User: How can a small helical protein grip a surface where greasy side chains lie among charges and exposed backbone groups? The target is a MarR family transcriptional regulator from Pseudomonadota, and the design is a 79-residue minibinder.

Target: MPTPTGPHLCYALAARQNARHLSRLYDSHLAPAGLSVSQFSILSLLQAYQSLKITSLAEMLSMERTTLVRALKPLQAAGWIVAGRADSGRAFDVTLSPSGDAKVAEAIPLWKSAQDAFEREVGQDRAVRIRDEILELNLGG

Starting design: NKEVEEAKKIVDDTLGAINWELSKKAFRYFFKKAEEEGSDDVMKYFRKAQRVEMKIERIINELKKEAFSKIDEEAGINQ

Modelled complex:
Amino acid sequence: MPTPTGPHLCYALAARQNARHLSRLYDSHLAPAGLSVSQFSILSLLQAYQSLKITSLAEMLSMERTTLVRALKPLQAAGWIVAGRADSGRAFDVTLSPSGDAKVAEAIPLWKSAQDAFEREVGQDRAVRIRDEILELNLGG
Amino acid sequence: NKEVEEAKKIVDDTLGAINWELSKKAFRYFFKKAEEEGSDDVMKYFRKAQRVEMKIERIINELKKEAFSKIDEEAGINQ
Repeated sequence: MPTPTGPHLCYALAARQNARHLSRLYDSHLAPAGLSVSQFSILSLLQAYQSLKITSLAEMLSMERTTLVRALKPLQAAGWIVAGRADSGRAFDVTLSPSGDAKVAEAIPLWKSAQDAFEREVGQDRAVRIRDEILELNLGG
Repeated sequence: NKEVEEAKKIVDDTLGAINWELSKKAFRYFFKKAEEEGSDDVMKYFRKAQRVEMKIERIINELKKEAFSKIDEEAGINQ
């Protein structure tokens, strides 16, 4: 017999609160590399795939294309990515440069320290369960 | 107990590096499969890679737990 959920138990609010907490935690750990967690996520996906169409990258990140284009600009200015544009179309690839690959390598131990900090906060088993359940929701879309 | 913590850090760093490299190989494998099959369903192959990455992580964490337990035993939990 389910009871009504109160207004402070909103699923969206709970998710946003945790996303903000994790963003602050990860950003603080990544700051010595000059990266936000969002930037690290972009670069690490490109490290895994070498090159991705911008539409594919946006889909993997659940970002609107225009938001992703703006986020890519500082990475391109830093020389960490190379983005091409097809003159006859809108499709273009984003590729991790050698300096971008080196930036990811520099950032990995900092990212690991953030992973460790979150696991200390909530427990390793719980941290894994929370992430996996969230990913399974997204995988349904 | 600084020597115990140092040993655990070495194990953690080594297993973390292995996990990162295996995860990249999984993503690259499924991306190549998508290209070979001519598929435009990017998320299907991304999710397949994520499922493999989740399994790799579970194995790595079990190995880390066992290695940490052995380190504690050898470092004088019985001393």

Expert: It has to cover the nonpolar patches while giving nearby polar groups a partner. On binder helix 1, Trp20 rests against target Phe40, Ser44, Ile108 and Trp111, while binder Lys24, Phe27, Arg28 and Phe31 line target Gln47 to Tyr49. On helix 2, binder Phe46 meets target Leu45, Tyr49 and Met60. Salt bridges join binder Asp12 and Glu57 to target Lys112 and Arg131, respectively. Nothing here is measured; all structures and effects on binding are a model's predictions.

User: What does D12E/R47Y do?

Expert: This mutant ranks level with the starting design, which is kept. On binder helix 1, Glu12 loses the salt bridge to target Lys112 and stays near the like-charged Asp116. On helix 2, binder Tyr47 gives up a hydrogen bond to the backbone of target Leu139 but lies against that residue and Asn138. Neither polar link appears essential.

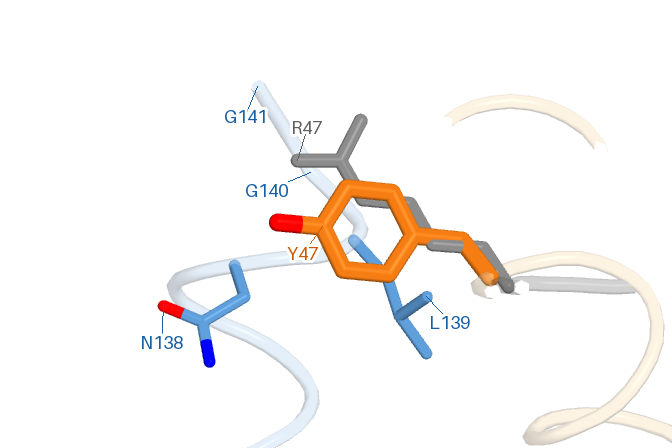
R47Y is shown with the old side chain gray, the new one orange, and target Asn138 to Gly141 blue. Each close-up shows one of several predicted models, with close polar atoms joined by dashes; a bond that most other predictions lack is treated as absent in the text.

User: How does S39D/F46Y fare?

Expert: It is computed to be neutral and is not adopted. Binder position 39 sits in a loop, without lasting target contact either way. Binder Tyr46 covers target Leu45, Tyr49 and Met60 just as phenylalanine does, suggesting that this patch has room for a hydroxyl on the ring.

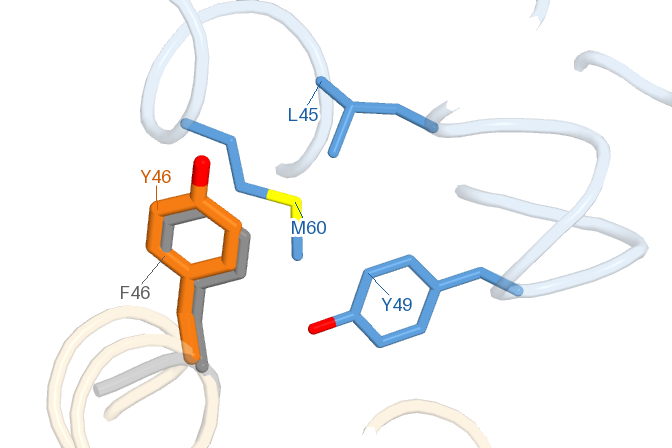
F46Y appears beside target Leu45, Tyr49 and Met60.

User: And R58Y/N61T, farther along helix 2?

Expert: The ranking hardly moves, so the starting design stays. Neither arginine nor tyrosine at binder position 58 engages the target steadily, and binder Thr61 only grazes target Gln124, as asparagine does. These replacements seem to have little contact to disturb.

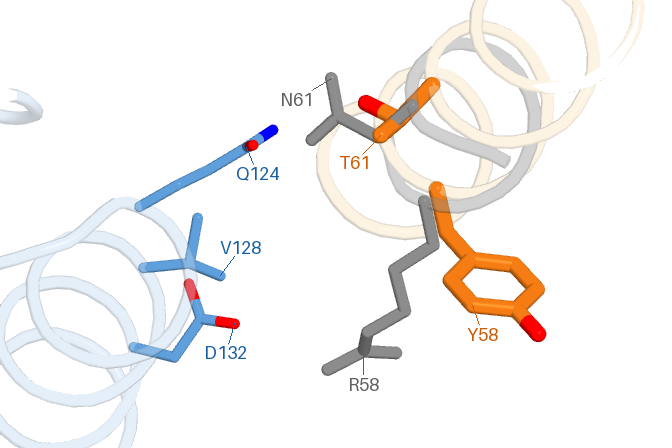
R58Y and N61T are drawn with target Gln124, Val128 and Asp132.

User: What about K24R/F27A on helix 1?

Expert: It scores about the same and is set aside. Binder Arg24 keeps lysine's contact with target Gln47 and Ala48 and adds a hydrogen bond to the Gln47 backbone. The small binder Ala27 still touches target Tyr49 but no longer reaches Ala48. The gain and loss may cancel, or both may be minor.

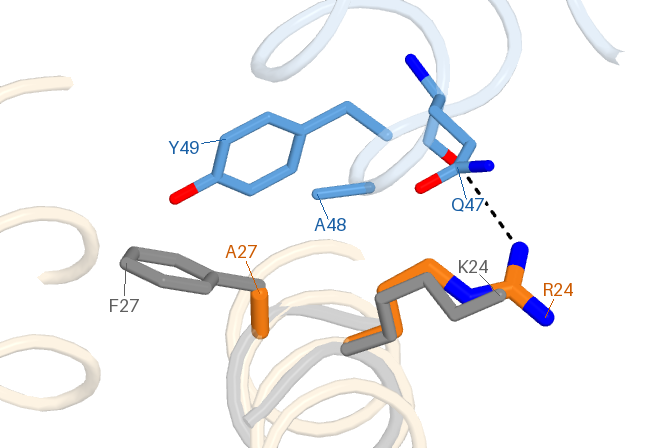
K24R and F27A are shown with target Gln47, Ala48 and Tyr49.

User: What happens with R28M/M43N?

Expert: This mutant ranks far lower and is dropped. Binder Arg28 normally donates hydrogen bonds to the backbone of target Gln47 and Ala48, which a methionine side chain cannot do. Binder Met43 lies against target Glu59 and Met60, and asparagine is shorter and more polar. No reliable bound arrangement is predicted, so either loss could be responsible.

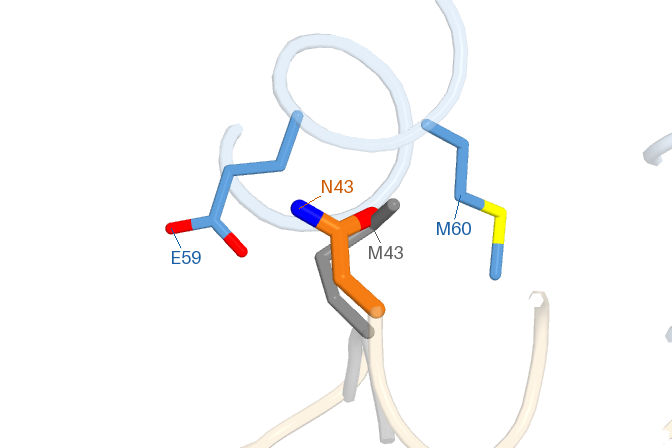
M43N appears with target Glu59 and Met60.

User: What is the prediction for F46S/E57I?

Expert: It is computed to be strongly unfavorable and is discarded. Serine removes the binder ring that covers target Leu45, Tyr49 and Met60, while isoleucine removes the charge that pairs with target Arg131. The binder's placement becomes uncertain, plausibly because helix 2 loses both a nonpolar and an ionic anchor, though their shares cannot be separated.

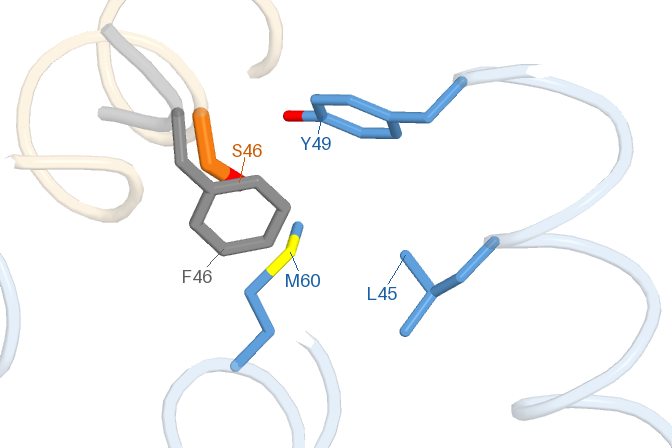
F46S is drawn beside target Leu45, Tyr49 and Met60.

User: And M54R/E57D?

Expert: It ranks alongside the starting design without displacing it. Binder Arg54 keeps methionine's contact with target Asp132 and Leu135 and adds a salt bridge to Glu136. The shorter binder Asp57 still pairs with target Arg131 and is no longer close to the negative Asp132. These attractive contacts bring no net gain, perhaps because exposed ion pairs compete with water.

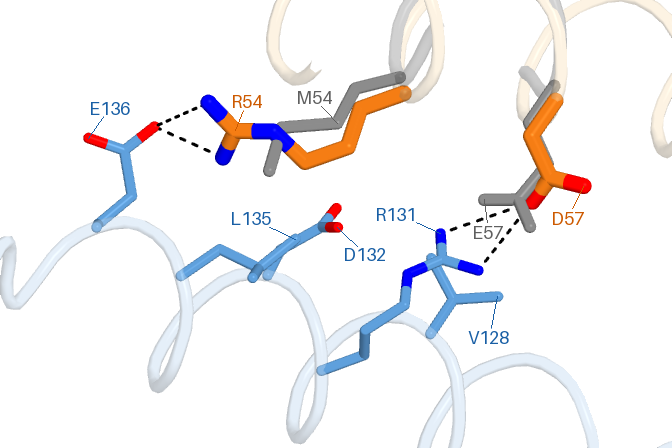
M54R and E57D are shown with target Arg131, Asp132, Leu135 and Glu136.

User: How about R28M/Q50F?

Expert: It scores far below the starting design and is rejected. Binder Met28 cannot supply arginine's hydrogen bonds, and a bulky ring replaces binder Gln50, which only brushes target Leu135 and Leu139 from helix 2. The model finds no dependable placement. Losing Arg28 is a recurring suspect, but the ring may also fit poorly.

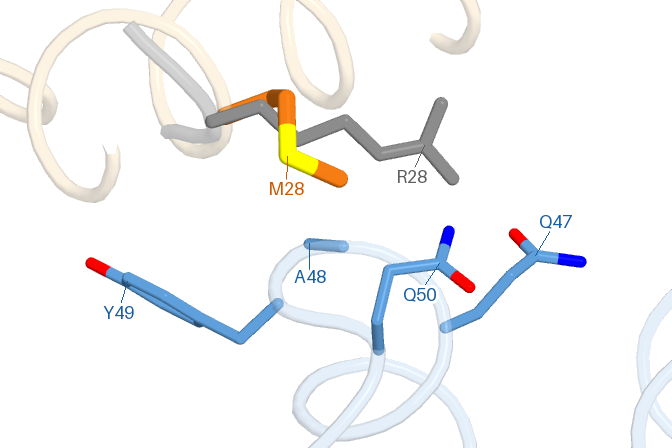
R28M appears with target Gln47, Ala48, Tyr49 and Gln50.

User: What does R28M/R47G give?

Expert: It ranks lower, so the starting design remains. Binder Met28 touches target Ala48 without arginine's backbone hydrogen bonds. Binder Gly47 loses the hydrogen bond and most of the contact with target Leu139, and binder Phe46 slips off target Tyr49. Every mutant containing R28M so far loses ground, which points to Arg28, although glycine may also loosen helix 2.

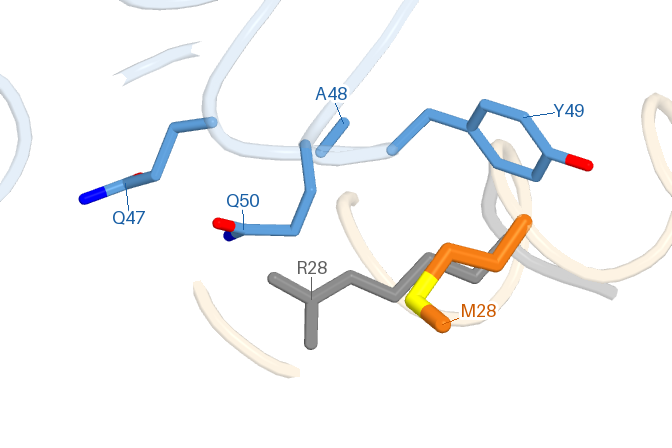
R28M is drawn against the target stretch from Gln47 to Gln50.

User: And R47W/R58N?

Expert: This pair is computed to make little difference and is not kept. Binder Trp47 spreads over target Asn138, Leu139 and Gly140 but forfeits the backbone hydrogen bond. Binder Asn58, like the arginine, has no steady partner. A larger ring at position 47 apparently buys little.

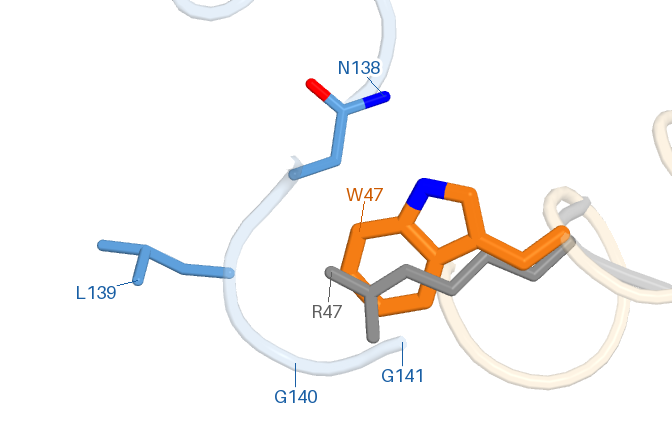
R47W is shown beside target Asn138 to Gly141.

User: What about G16S/F31R?

Expert: It ranks higher and becomes the best design so far, carrying both helix 1 replacements forward. Binder Ser16 hydrogen-bonds to target Lys112, where glycine has no lasting contact. Binder Arg31 still leans on target Tyr49, as phenylalanine does, and adds hydrogen bonds to the backbone of Tyr49 and Ser51. Arginine probably suits this spot by combining a hydrocarbon stem with a tip that donates hydrogen bonds, but either replacement could supply the gain.

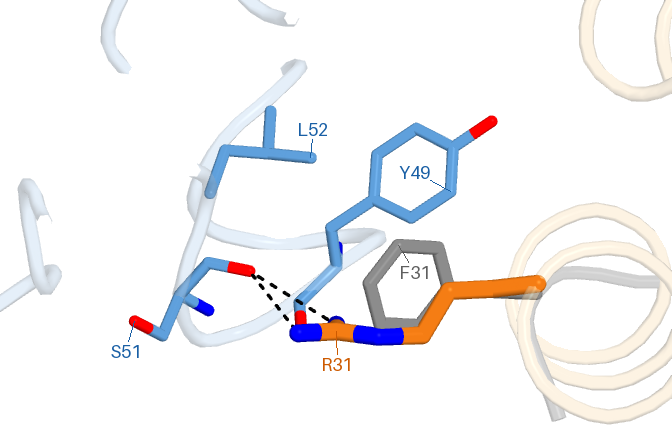
F31R appears with target Tyr49, Ser51 and Leu52.

User: How does D12N/W20R fare on that background?

Expert: It scores far below the best design so far and is dropped. Binder Asn12 loses the salt bridge to target Lys112. Binder Arg20 keeps none of tryptophan's contacts with target Phe40, Ser44, Ile108 and Trp111, nor its hydrogen bond to Gln47. The binder shifts, and its Lys24 leaves target Gln47 and Ala48. A charge likely suits the largely nonpolar tryptophan site poorly, though D12N may contribute.

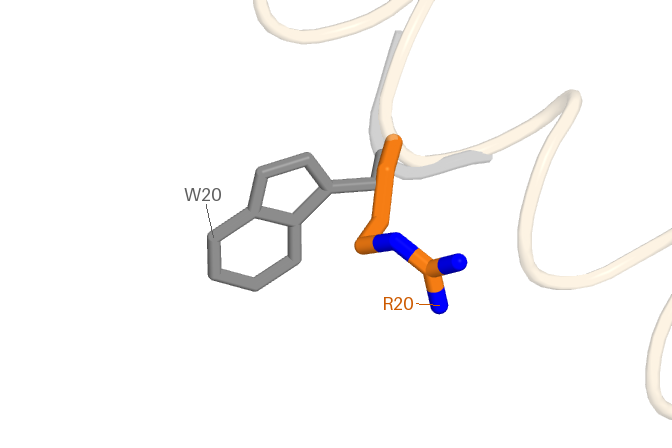
W20R is shown with the old binder laid onto the new pose and no target residue near enough to draw.

User: What does D13L/R47L do?

Expert: Its rank is essentially unchanged, and neither replacement is retained. On helix 1, binder Leu13 loses aspartate's faint contact with target Lys112. Binder Arg47 only skims target Asn138 and Leu139 in this background, and leucine skims just Asn138. Both positions look peripheral.

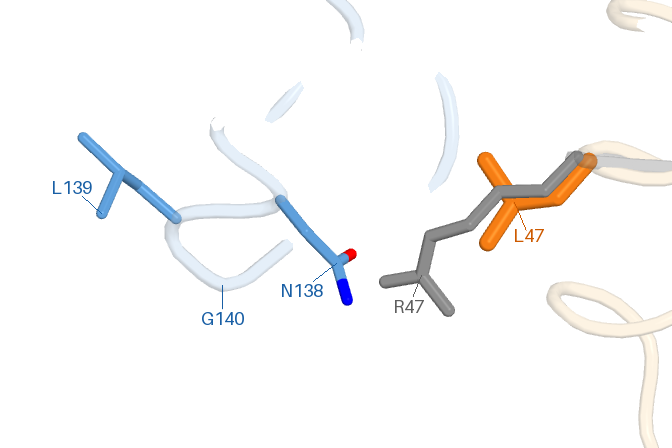
R47L is drawn with target Asn138, Leu139 and Gly140.

User: And D12H/E57K?

Expert: This mutant is computed to be highly unfavorable and is discarded. It removes the binder acids that pair with target Lys112 and Arg131, and no trustworthy complex emerges. Binder Lys57 would put a positive charge near target Arg131, so repulsion is a plausible cause, alongside the loss of binder Asp12.

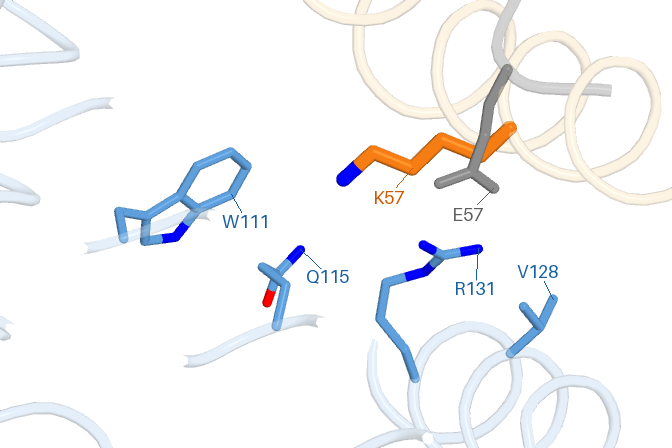
E57K appears with target Trp111, Gln115, Val128 and Arg131.

User: What is the outcome for D12Y/F46Y?

Expert: It ranks far lower and is not kept. Binder Tyr12 loses the salt bridge to target Lys112 and scarcely reaches Asp116, while binder Arg31 loses its bond to target Ser51. Binder Tyr46 retains phenylalanine's contacts and is tolerated in S39D/F46Y, so suspicion falls on D12Y. Because binder Glu12 also lacks the bridge without evident cost, lost negative charge or added bulk may matter more than the bridge itself.

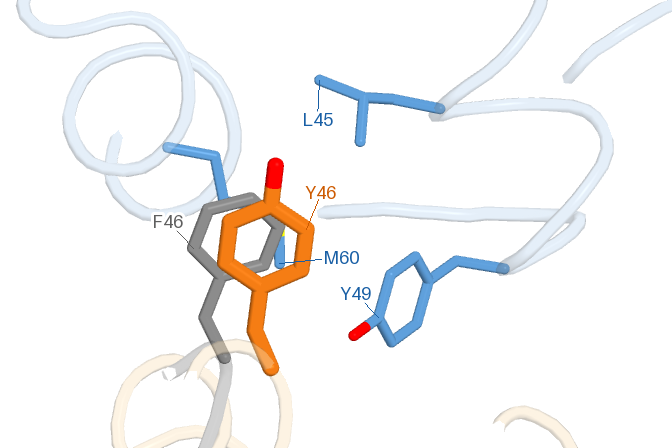
F46Y is shown against target Leu45, Tyr49 and Met60.

User: How about R31T/V42W?

Expert: It scores far below the best design so far, which stands. Binder Thr31 touches and hydrogen-bonds to target Tyr49 but lacks arginine's backbone bonds. On helix 2, binder Trp42 keeps valine's contacts with target Ser56 and Met60 and adds a hydrogen bond to Glu59. Meanwhile, binder Phe46 loses target Leu45 and Tyr49, so the large ring may prop the helix away. Either replacement could be costly.

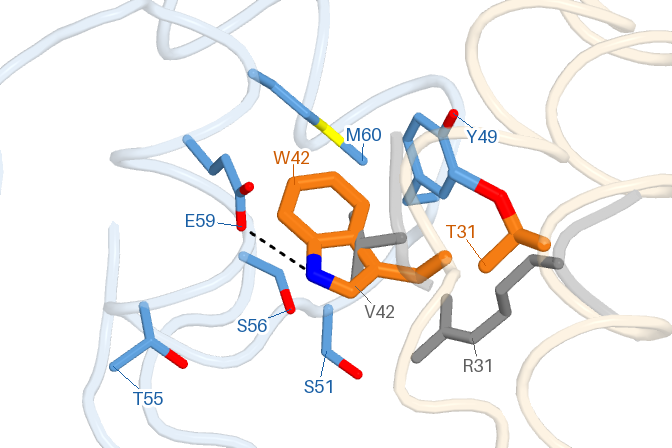
R31T and V42W are drawn with target Tyr49, Ser51, Ser56, Glu59 and Met60.

User: What happens with R31Y/M43I?

Expert: It is computed to be unfavorable and is set aside. Binder Tyr31 lies against target Tyr49 and Leu52 but gives up the backbone hydrogen bonds. Binder Ile43 keeps methionine's contacts with target Glu59 and Met60. The missing bonds are the likelier cause, though isoleucine's branched shape may also count.

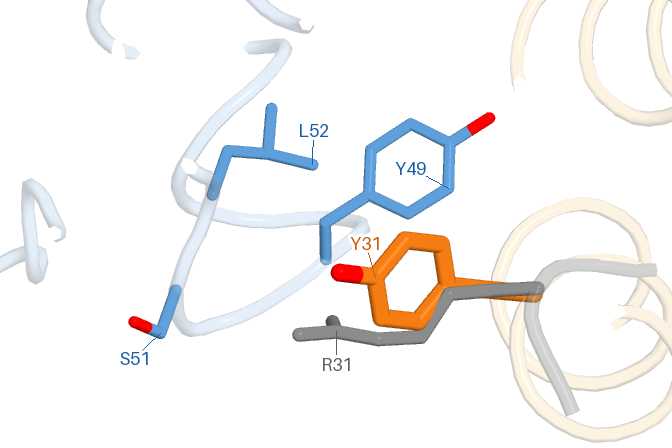
R31Y appears beside target Tyr49, Ser51 and Leu52.

User: And F27L/E57D?

Expert: It scores above the best design so far, and both replacements are kept. Binder Leu27 covers target Ala48 and Tyr49 as phenylalanine does, and binder Asp57 retains the bridge to target Arg131. Binder Arg58 and Lys65 gain bridges to target Asp132 and Asp125, while binder Val42 and Phe46 lose target Met60 and Tyr49, respectively. Smaller side chains may let the helices settle differently. However, E57D and the Lys65 bridge also occur in the neutral M54R/E57D, so the contacts do not clearly explain the gain.

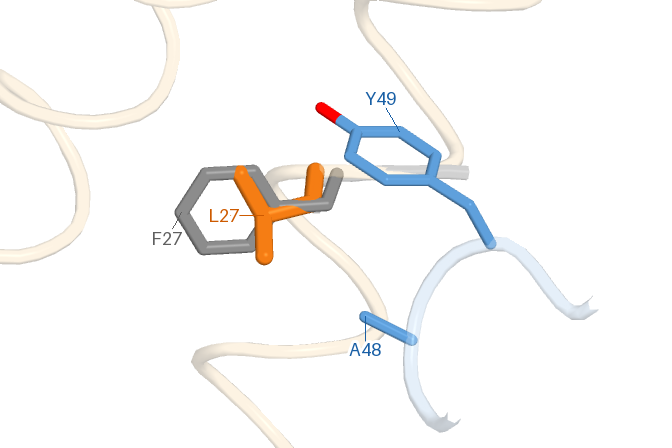
F27L is shown with target Ala48 and Tyr49.

User: Which design is best overall?

Expert: It is G16S/F27L/F31R/E57D, which ranks far higher than the start and has a confidently predicted interface.

Final design: NKEVEEAKKIVDDTLSAINWELSKKALRYFRKKAEEEGSDDVMKYFRKAQRVEMKIDRIINELKKEAFSKIDEEAGINQ

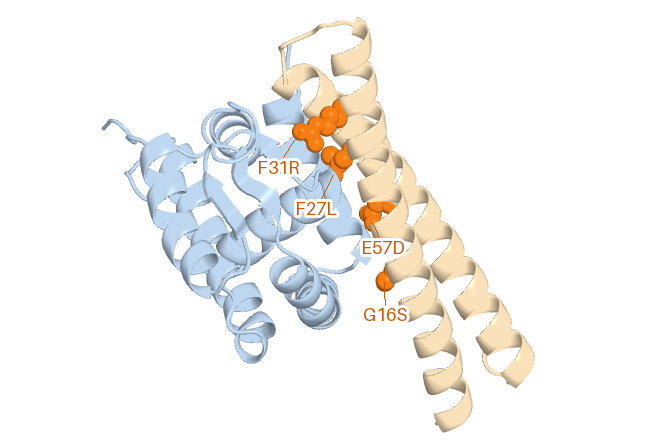
The final complex has the target pale blue, the binder pale orange, and side chains that differ from the start as orange spheres.

User: What does this target want from a binder?

Expert: The predictions favor nonpolar anchors flanked by well-placed polar groups, although paired replacements leave each position's role an inference. On helix 1, they favor binder Trp20 against target Phe40, Ile108 and Trp111, with binder Arg28 and Arg31 reaching the target backbone between Gln47 and Ser51. A small polar Ser16 and a medium-sized Leu27 on the binder accompany the gains.

On helix 2, they favor an aromatic ring at binder position 46 over target Leu45 and Met60, supported by a compact Val42 and a flexible, nonpolar Met43 on the binder. Acids are preferred at binder positions 12 and 57, near target Lys112 and Arg131. Binder positions 13, 39, 47, 58 and 61 appear more forgiving.

Predicted binding suffers in mutants that remove those acids, replace Arg28 or Arg31 with the other side chains tried, or exchange an aromatic anchor for a charged or small polar residue. The predictions also argue for avoiding bulky rings at binder positions 42 and 50, and glycine at 47.